# Edits to a minibinder against an ESAT-6-like protein

The target was an ESAT-6-like protein from Eubacteriales.

Target sequence: MALIRVTSSELRAKAEELRGLNGQFKSAVSELEGTEGQLTGMWEGEAKNAFHNAFQSDKAQMDNFYTAIENYAARLESAAAKYEQTENANVEIANTRSYR

Starting binder sequence: SVEELMEILRQMREKLEEMRDIVRSSGDDSDRADELISIIESMLSEVSKMRDLYGGDDDESLYARVTAWEKMLELLQ

Folding the sequences together gives this model.
């Protein structure tokens, strides 16, 4: 009982931290996209096109990763919150009975 | 910058490893956490390659970007 409750609380806290980092990741990817636009705006030709196409592929993978992290962290955060909610209700029931 | 992205990815990897350890100690399946960690390791490798092309904010990063572009243009000739 106490171990499961502590593990759930730790997991929730770490999931919240991971979601914060994921937000920073998304911002960094947006910054990188802006830098790529500045660099490719400086030159013309086939080298520029090849460079841009490679970047678009990398960005698509980063966007997919952002979504995967968001989904995983949110699932664990929600599950941990539900376990904490259930545990609190059980403690209230036990305290009421022992108070008698 | 690319250095900022790499640092963020390293912190995300560390957090996922901590969450993986909690999930494993609870007897639950850690496969999803392992999968995401593997993706981060692949992304760190790929972002390291981008470092030479996009550069950071320091002088050595700018020099490496110029050198990488010159090399890339030679290969496309």
């Amino acid at each position: 009982m106490a171990l499961i409750r502590v593990t759930s609380s730790e997991l929730r806290a770490k999931a919240e931290e991971l979601r914060g980092l994921n937000g920073q990741f998304k911002s960094a990817v947006s910054e990188l996209e802006g830098t790529e636009g500045q660099l490719t705006g400086m030159w013309e030709g086939e080298a520029k096109n090849a460079f841009h196409n490679a970047f678009q592929s990398d960005k698509a993978q980063m966007d997919n990763f952002y979504t995967a992290i968001e989904n995983y962290a949110a699932r664990l955060e929600s599950a941990a919150a539900k376990y904490e909610q259930t545990e609190n209700a059980n403690v209230e029931i036990a305290n009421t009975r022992s108070y008698r | 910058s690319v250095e900022e992205l790499m640092e963020i990815l390293r912190q995300m990897r560390e957090k996922l490893e901590e969450m993986r350890d909690i999930v494993r100690s609870s007897g639950d399946d850690s496969d999803r956490a392992d999968e995401l960690i593997s993706i981060i390791e692949s992304m760190l490798s790929e972002v390291s390659k981008m470092r030479d092309l996009y550069g950071g904010d320091d002088d050595e990063s700018l020099y490496a970007r110029v050198t990488a572009w010159e090399k890339m243009l030679e290969l496309l000739q």

All structures and changes in binding described here were computed predictions, not measurements.

## M50->F

With M50->F, the modelled complex stayed about as strong as before. In binder helix 2, M50 had rested against target D58 and M62, whereas phenylalanine met target L32, F51 and F55. Binder V66 also gained contact with target L39. One set of packing partners appeared to substitute for another, and the starting design remained the incumbent, the best design so far.

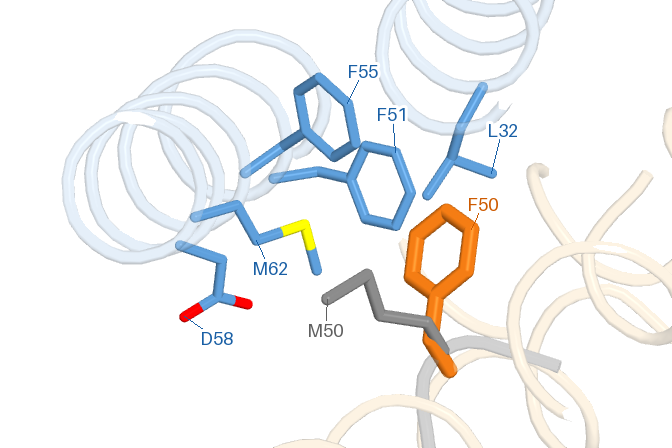
M50->F beside target L32, F51, F55, D58 and M62, with the old side chain in gray, the new one in orange and target residues in blue. In every panel, a dashed line is a polar contact in that particular model; only those that persist from model to model count as bonds in the text.

## L5->K, A33->L and I40->L

This variant combined L5->K, A33->L and I40->L. It was predicted to hurt binding and was discarded. Binder L5 had contacted target F25 and A28, while binder A33 and I40 had met target Y72 and F65, respectively. The variant could not be placed reliably, leaving its contacts unknown. A charge on a nonpolar patch or crowding by leucine may have contributed.

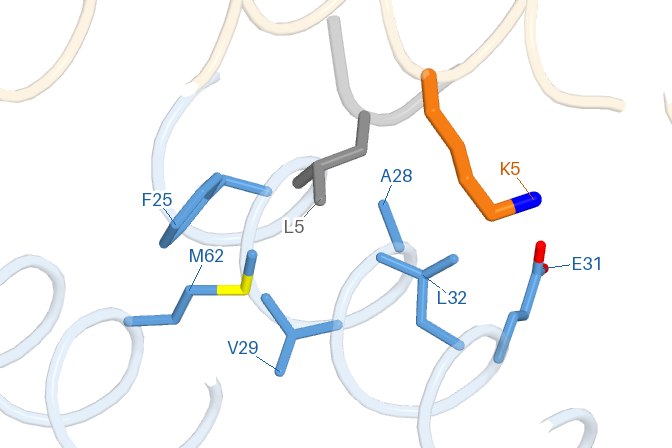
L5->K near target F25, A28, E31 and L32.

## I8->A, K15->R and A33->V

Incorporating I8->A, K15->R and A33->V reduced predicted affinity, so the incumbent stood. Binder I8 had lain against target Q24 and F25, binder K15 had formed a salt bridge with target E17, and binder A33 had touched target Y72. No dependable arrangement emerged for the variant. Lost packing at position 8 was plausible but inseparable from the other edits.

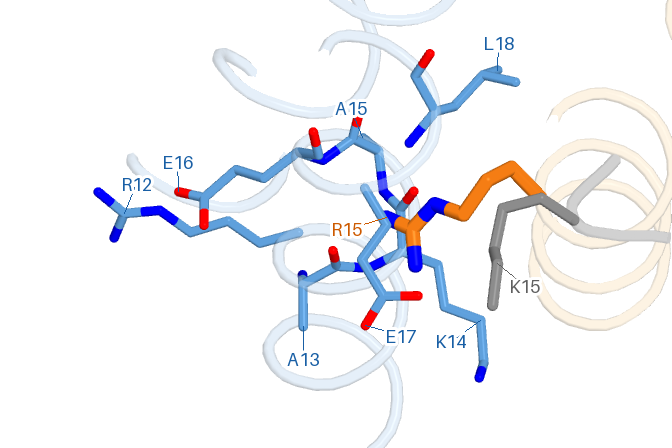
K15->R near target K14, E17 and L18, with the variant laid onto the earlier design's pose.

## Q11->V, E18->Y and L36->I

The variant carrying Q11->V, E18->Y and L36->I was set against the incumbent, and its predicted binding was inferior. Binder Q11 had contacted target L21, and binder L36 had fitted against target F65, I69 and Y72. The new pose was uncertain, although tyrosine could not reproduce the salt bridge between binder E18 and target K14. None of the edits was kept.

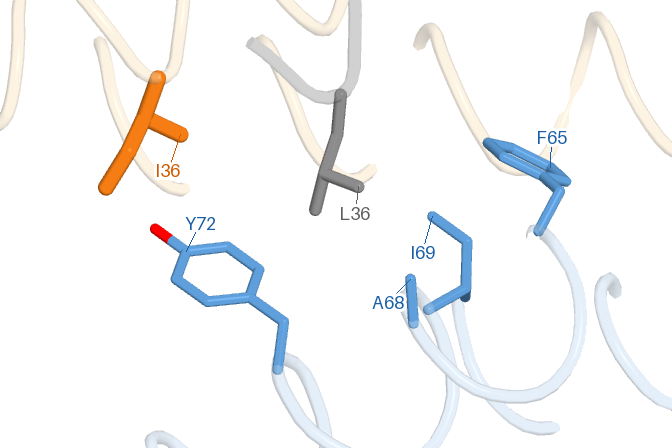
L36->I near target F65, I69 and Y72, with the variant superimposed on the earlier design's pose.

## M19->V

Predicted affinity following M19->V increased greatly, and this variant became the incumbent. In binder helix 1, methionine had contacted target L11, K14, A15, L18, Y72 and L76, and valine kept all but target A15 and L18. Binder S26 and D28 newly reached target Y83, while binder M12 lost target L18 and binder I22 lost target K14. The compact side chain may have let this end of the binder settle more favorably, even though binder E18 now approached the like-charged target E17.

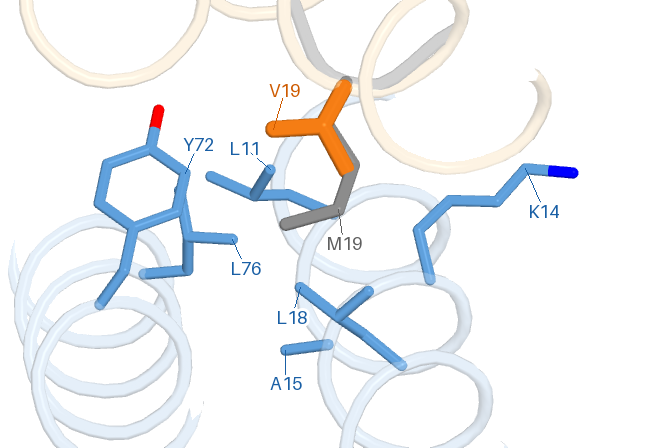
M19->V among target L11, K14, A15, L18, Y72 and L76.

## L16->D, L36->Q and E46->R

Owing to L16->D, L36->Q and E46->R, the modelled complex weakened, and the variant was dropped. Binder L16 and L36 had together covered target L18, F65, I69 and Y72. In a shifted pose, the aspartate retained only target Y72, with a hydrogen bond, and the glutamine moved to target A79. Position 46 left target D58 for target F65 and A68. The hydrogen bond probably could not repay the lost hydrophobic packing.

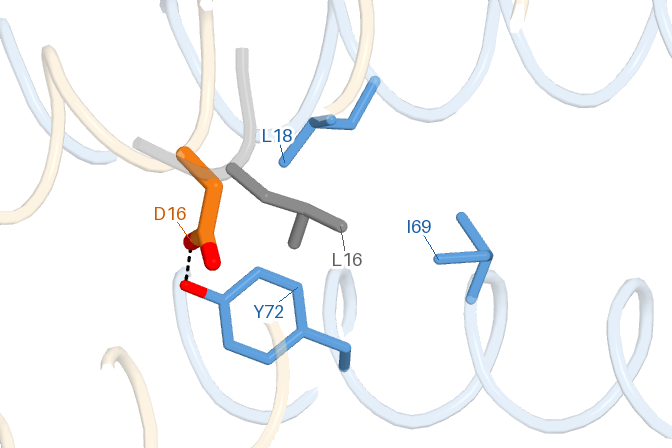
L16->D beside target L18, I69 and Y72.

## Y54->L

The next edit was Y54->L, in binder helix 2. It made little difference to predicted binding and was not retained. Tyrosine had contacted target L32 and L39, whereas leucine contacted target L32 and F51. This nonpolar patch seemed to accept either an aromatic or an aliphatic partner.

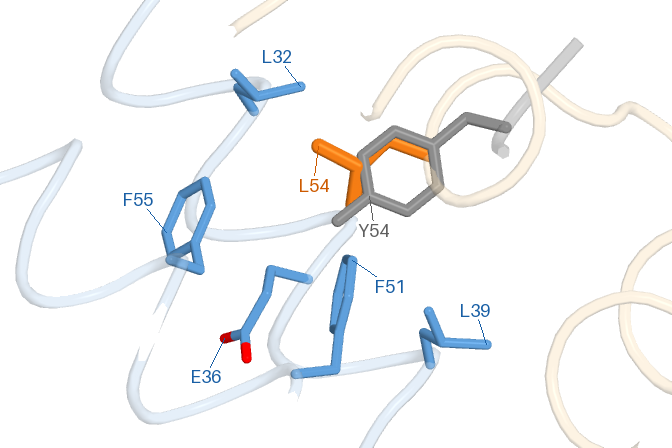
Y54->L near target L32, L39 and F51.

## K15->V, V19->M and R32->E

Incorporating K15->V, V19->M and R32->E left predicted affinity essentially unaltered, and the incumbent stayed. Binder V15 lacked both the salt bridge to target E17 and the like-charge pairing with target K14. The restored methionine gained target A15 but lost target Y72, and binder position 32 moved from target Y72 to Y83 as the pose shifted. Undoing M19->V carried no evident net cost here, suggesting that the other edits compensated or that valine's advantage depended on its neighbors.

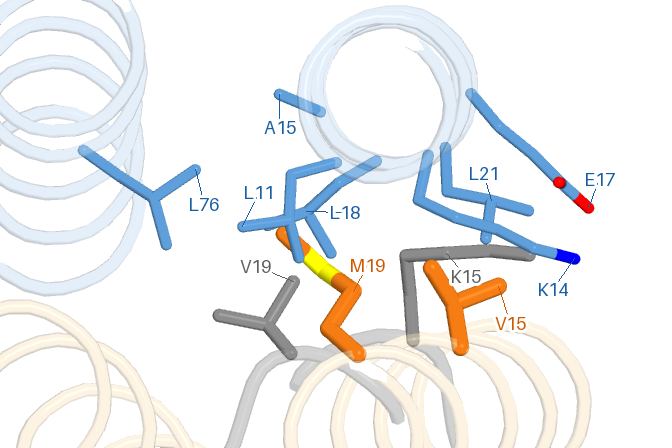
V19->M and K15->V near target L11, K14, A15, E17 and L76.

## L9->D

Set against the incumbent, the L9->D variant showed inferior predicted binding and was rejected. Leucine in binder helix 1 had leaned on target F25. The binder now adopted a different pose, with the aspartate close to the similarly charged target D58. A carboxylate was probably a poor substitute for leucine against an aromatic ring.

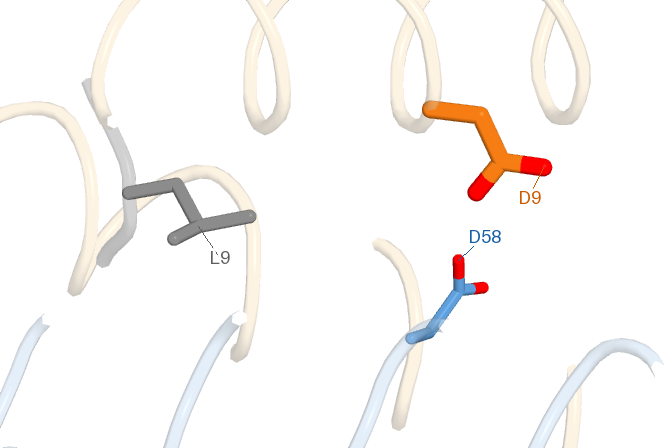
L9->D near target D58, with the old binder laid onto the new pose.

## E4->Q, V19->A and E46->P

Following E4->Q, V19->A and E46->P, computed affinity decreased relative to the incumbent, which was kept. Binder Q4 only grazed target E31, and binder P46 had no consistent partner, so the like-charge pairings with target E31 and D58 were gone. However, binder A19 retained only target L76, giving up target L11, K14 and Y72. Alanine may have been too small, and proline may have disturbed binder helix 2.

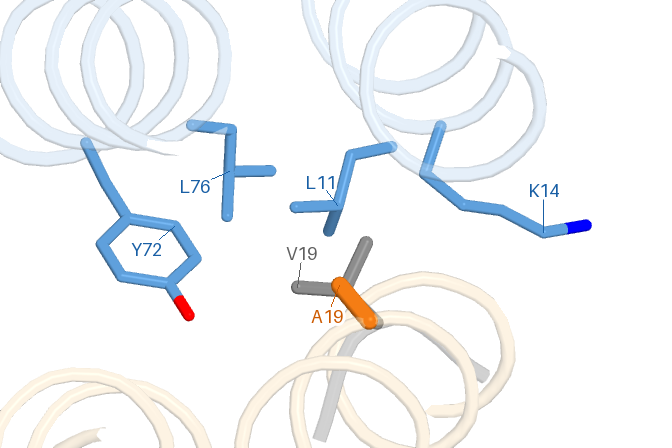
V19->A among target L11, K14, Y72 and L76.

## K15->R, E18->L and L62->F

Owing to K15->R, E18->L and L62->F, the predicted complex weakened sharply, and the edits were discarded. Binder R15 preserved the salt bridge to target E17, but binder L18 touched target K14 without the former charge pairing. In binder helix 3, L62 had skimmed target L39 and M42, whereas phenylalanine engaged target L39, W43 and F51. The lost salt bridge was one possible cause, though the added bulk could also have been unfavorable.

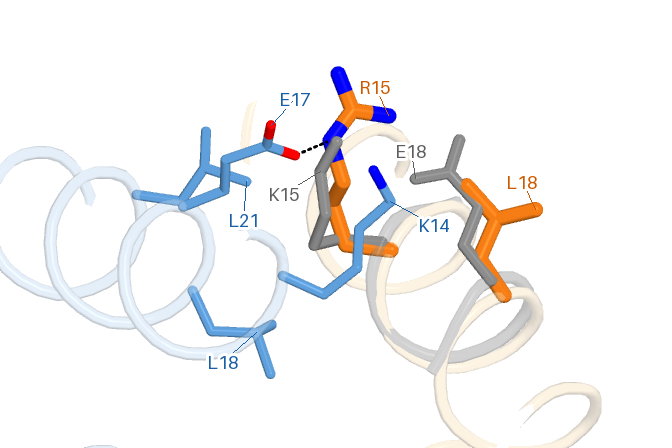
K15->R and E18->L beside target K14, E17, L18 and L21.

## A33->N

This variant carried only A33->N, in binder helix 2. It badly hurt predicted binding and was not kept. Alanine had sat against target Y72, but asparagine found no stable partner. The pose shifted, and binder M12 lost target F25 and I69 while binder L5, I8 and L9 gained contacts. A larger, polar residue here apparently disturbed the seating of the binder well beyond the edited site.

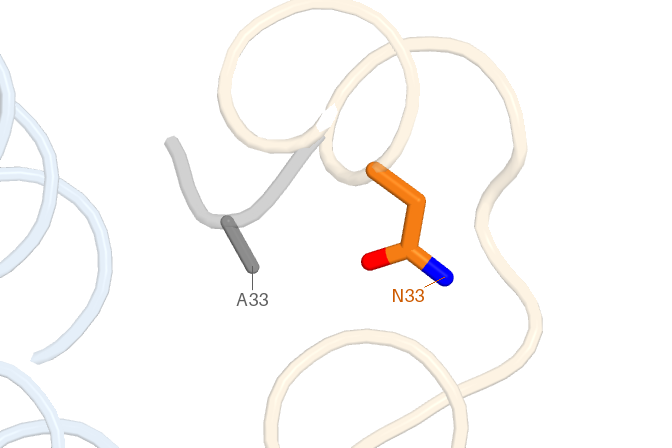
A33->N, with the old binder laid onto the new pose and no target residue close enough to be drawn.

## V66->M

Incorporating V66->M did not appreciably alter expected affinity, so valine was retained. This residue in binder helix 3 had touched target W43, and the longer methionine also reached target L39. Extra nonpolar contact in this region seemed to add little.

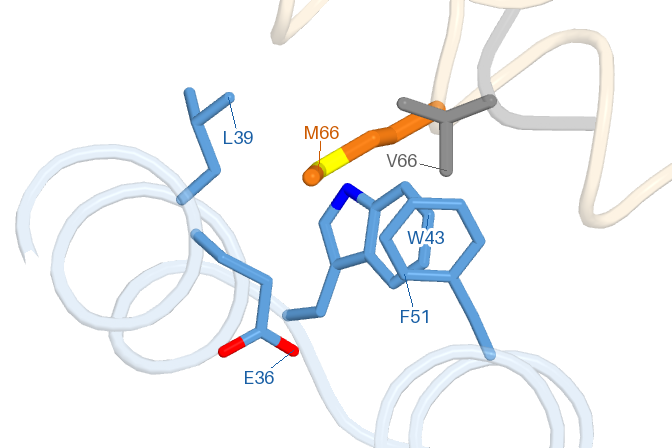
V66->M near target L39, W43 and F51.

## V2->Y, K15->Y and D59->L

The variant with V2->Y, K15->Y and D59->L was compared with the incumbent, and its modelled binding was far inferior. Binder Y2 met target L32 more fully than valine had, and binder L59 brushed target L39 where aspartate had lacked a regular partner. Binder Y15 spread across target K14, E17, L18 and L21 without the salt bridge, and binder M12 lost target F25. Aromatic bulk may have unsettled the central packing, but no edit was isolated, and none was kept.

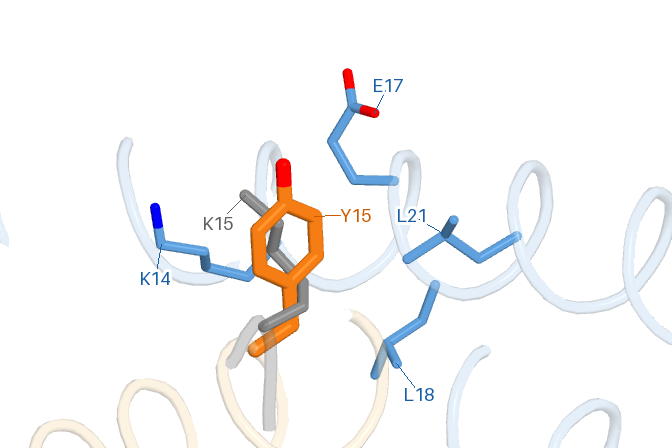
K15->Y beside target K14, E17, L18 and L21.

## E46->Q, Y63->E and W69->Q

Following E46->Q, Y63->E and W69->Q, predicted affinity was maintained, and the incumbent was unchanged. Binder Q46 replaced a like-charge approach to target D58 with a hydrogen bond to target Q61. Binder position 63 made no lasting contact in either form, and position 69 exchanged target F51 for target W43 and A47. These changes were presumably either minor or offsetting.

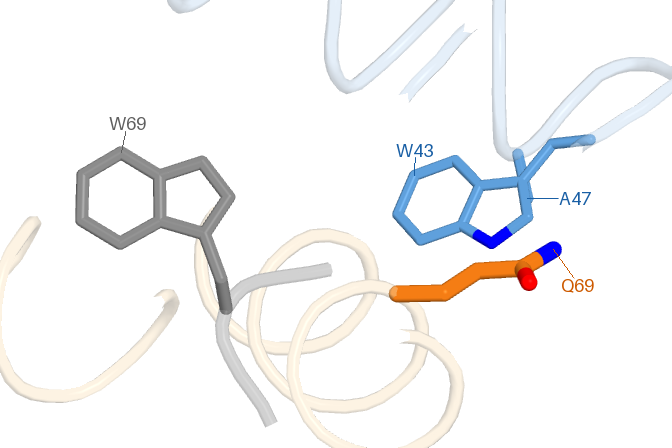
W69->Q near target W43 and A47, with the old binder superimposed on the new pose.

## Q11->N, I40->M and L73->Y

Owing to Q11->N, I40->M and L73->Y, the computed complex became much weaker, and the variant was set aside. In a different pose, binder N11 lost the contact with target L21, and binder position 73 moved from target A54 to A50. Binder I40 had touched only target F65, whereas methionine also reached target L21, N22, F25 and I69. Binder M12 had occupied that same surface in the incumbent, so competition for space was a possible explanation.

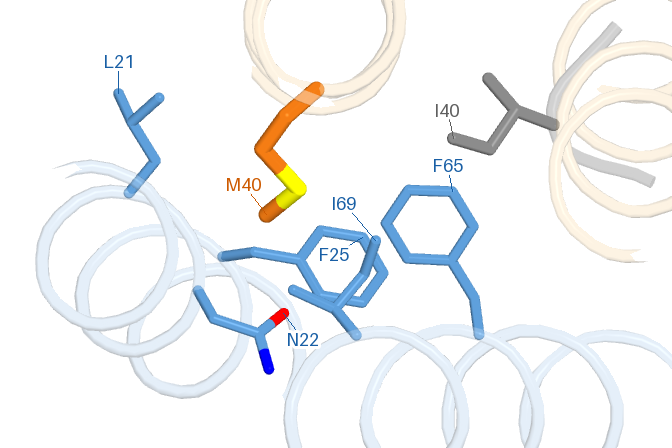
I40->M among target L21, N22, F25, F65 and I69, with the old binder laid onto the new pose.

## K15->A, D29->L and K49->Y

This variant brought together K15->A, D29->L and K49->Y. It helped predicted binding and became the incumbent. Binder A15 touched only target L18, shedding both the salt bridge to target E17 and the like-charge proximity to target K14. Binder D29 had lacked a consistent partner, but leucine nestled against target Y72, R75 and L76 and made a backbone hydrogen bond to target Y72. Binder position 49 remained without steady contact.

Elsewhere, binder V19 lost target L11, and binder S26 and D28 gave up packing and a hydrogen bond, respectively, with target Y83. The new leucine contacts and reduced repulsion plausibly outweighed these losses, although the edits were not tested separately.

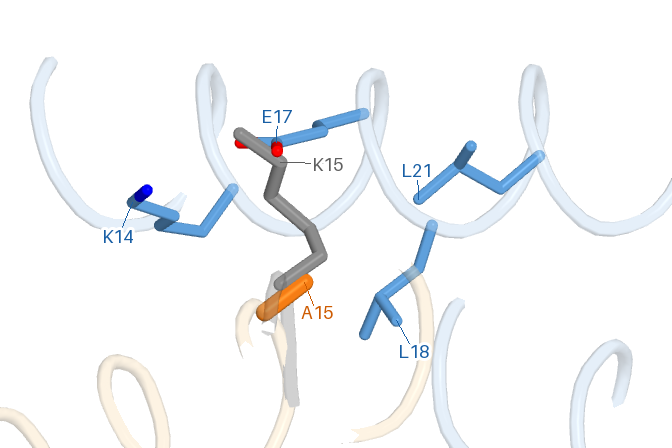
K15->A beside target K14, E17, L18 and L21.

## The final design and what the target favors

The best design carried K15->A, M19->V, D29->L and K49->Y. Its interface was modelled with confidence, and its predicted binding was far better than that of the starting design.

Final binder sequence: SVEELMEILRQMREALEEVRDIVRSSGDLSDRADELISIIESMLSEVSYMRDLYGGDDDESLYARVTAWEKMLELLQ

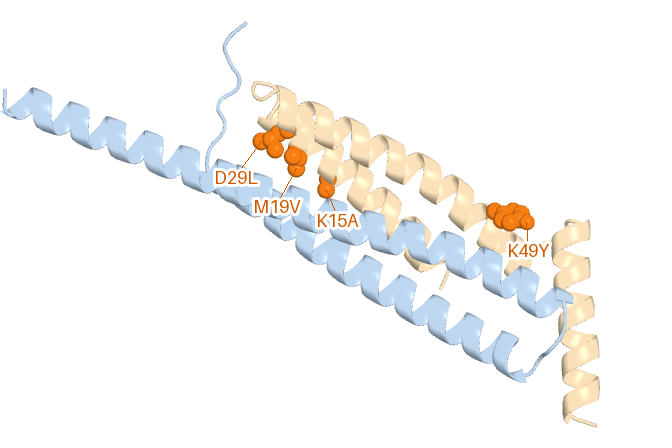
The final complex, with the target in pale blue, the binder in pale orange and side chains that differ from the start as orange spheres.

The predictions favored a long hydrophobic face on binder helices 1 and 2. Binder L5, I8, L9, M12, I39, I40 and M43 covered the region around target F25 and F65, while binder L16, V19, L29 and L36 gathered around target Y72. Binder M50, L53 and Y54 extended the face toward target L32 and F51, where hydrophobic swaps at positions 50 and 54 were tolerated without benefit.

The clearest predicted gain came from valine at binder position 19, although methionine was tolerated alongside other edits. Alanine at 15 and leucine at 29 were favored as part of a combination. The predictions also supported keeping leucine at 9 and alanine at 33, even though the latter made no steady target contact in the final complex. More tentatively, they favored keeping binder E18 paired with target K14.

The predictions argued against charged or polar replacements within the hydrophobic face, most directly L9->D and A33->N. Combined edits gave weaker grounds for avoiding tyrosine at binder position 15, alanine at 19, methionine at 40 and proline at 46. No variant with an edit in helix 3 improved predicted binding, and wider contact by one side chain appeared to matter less than a size and chemistry that kept the two main helices well seated.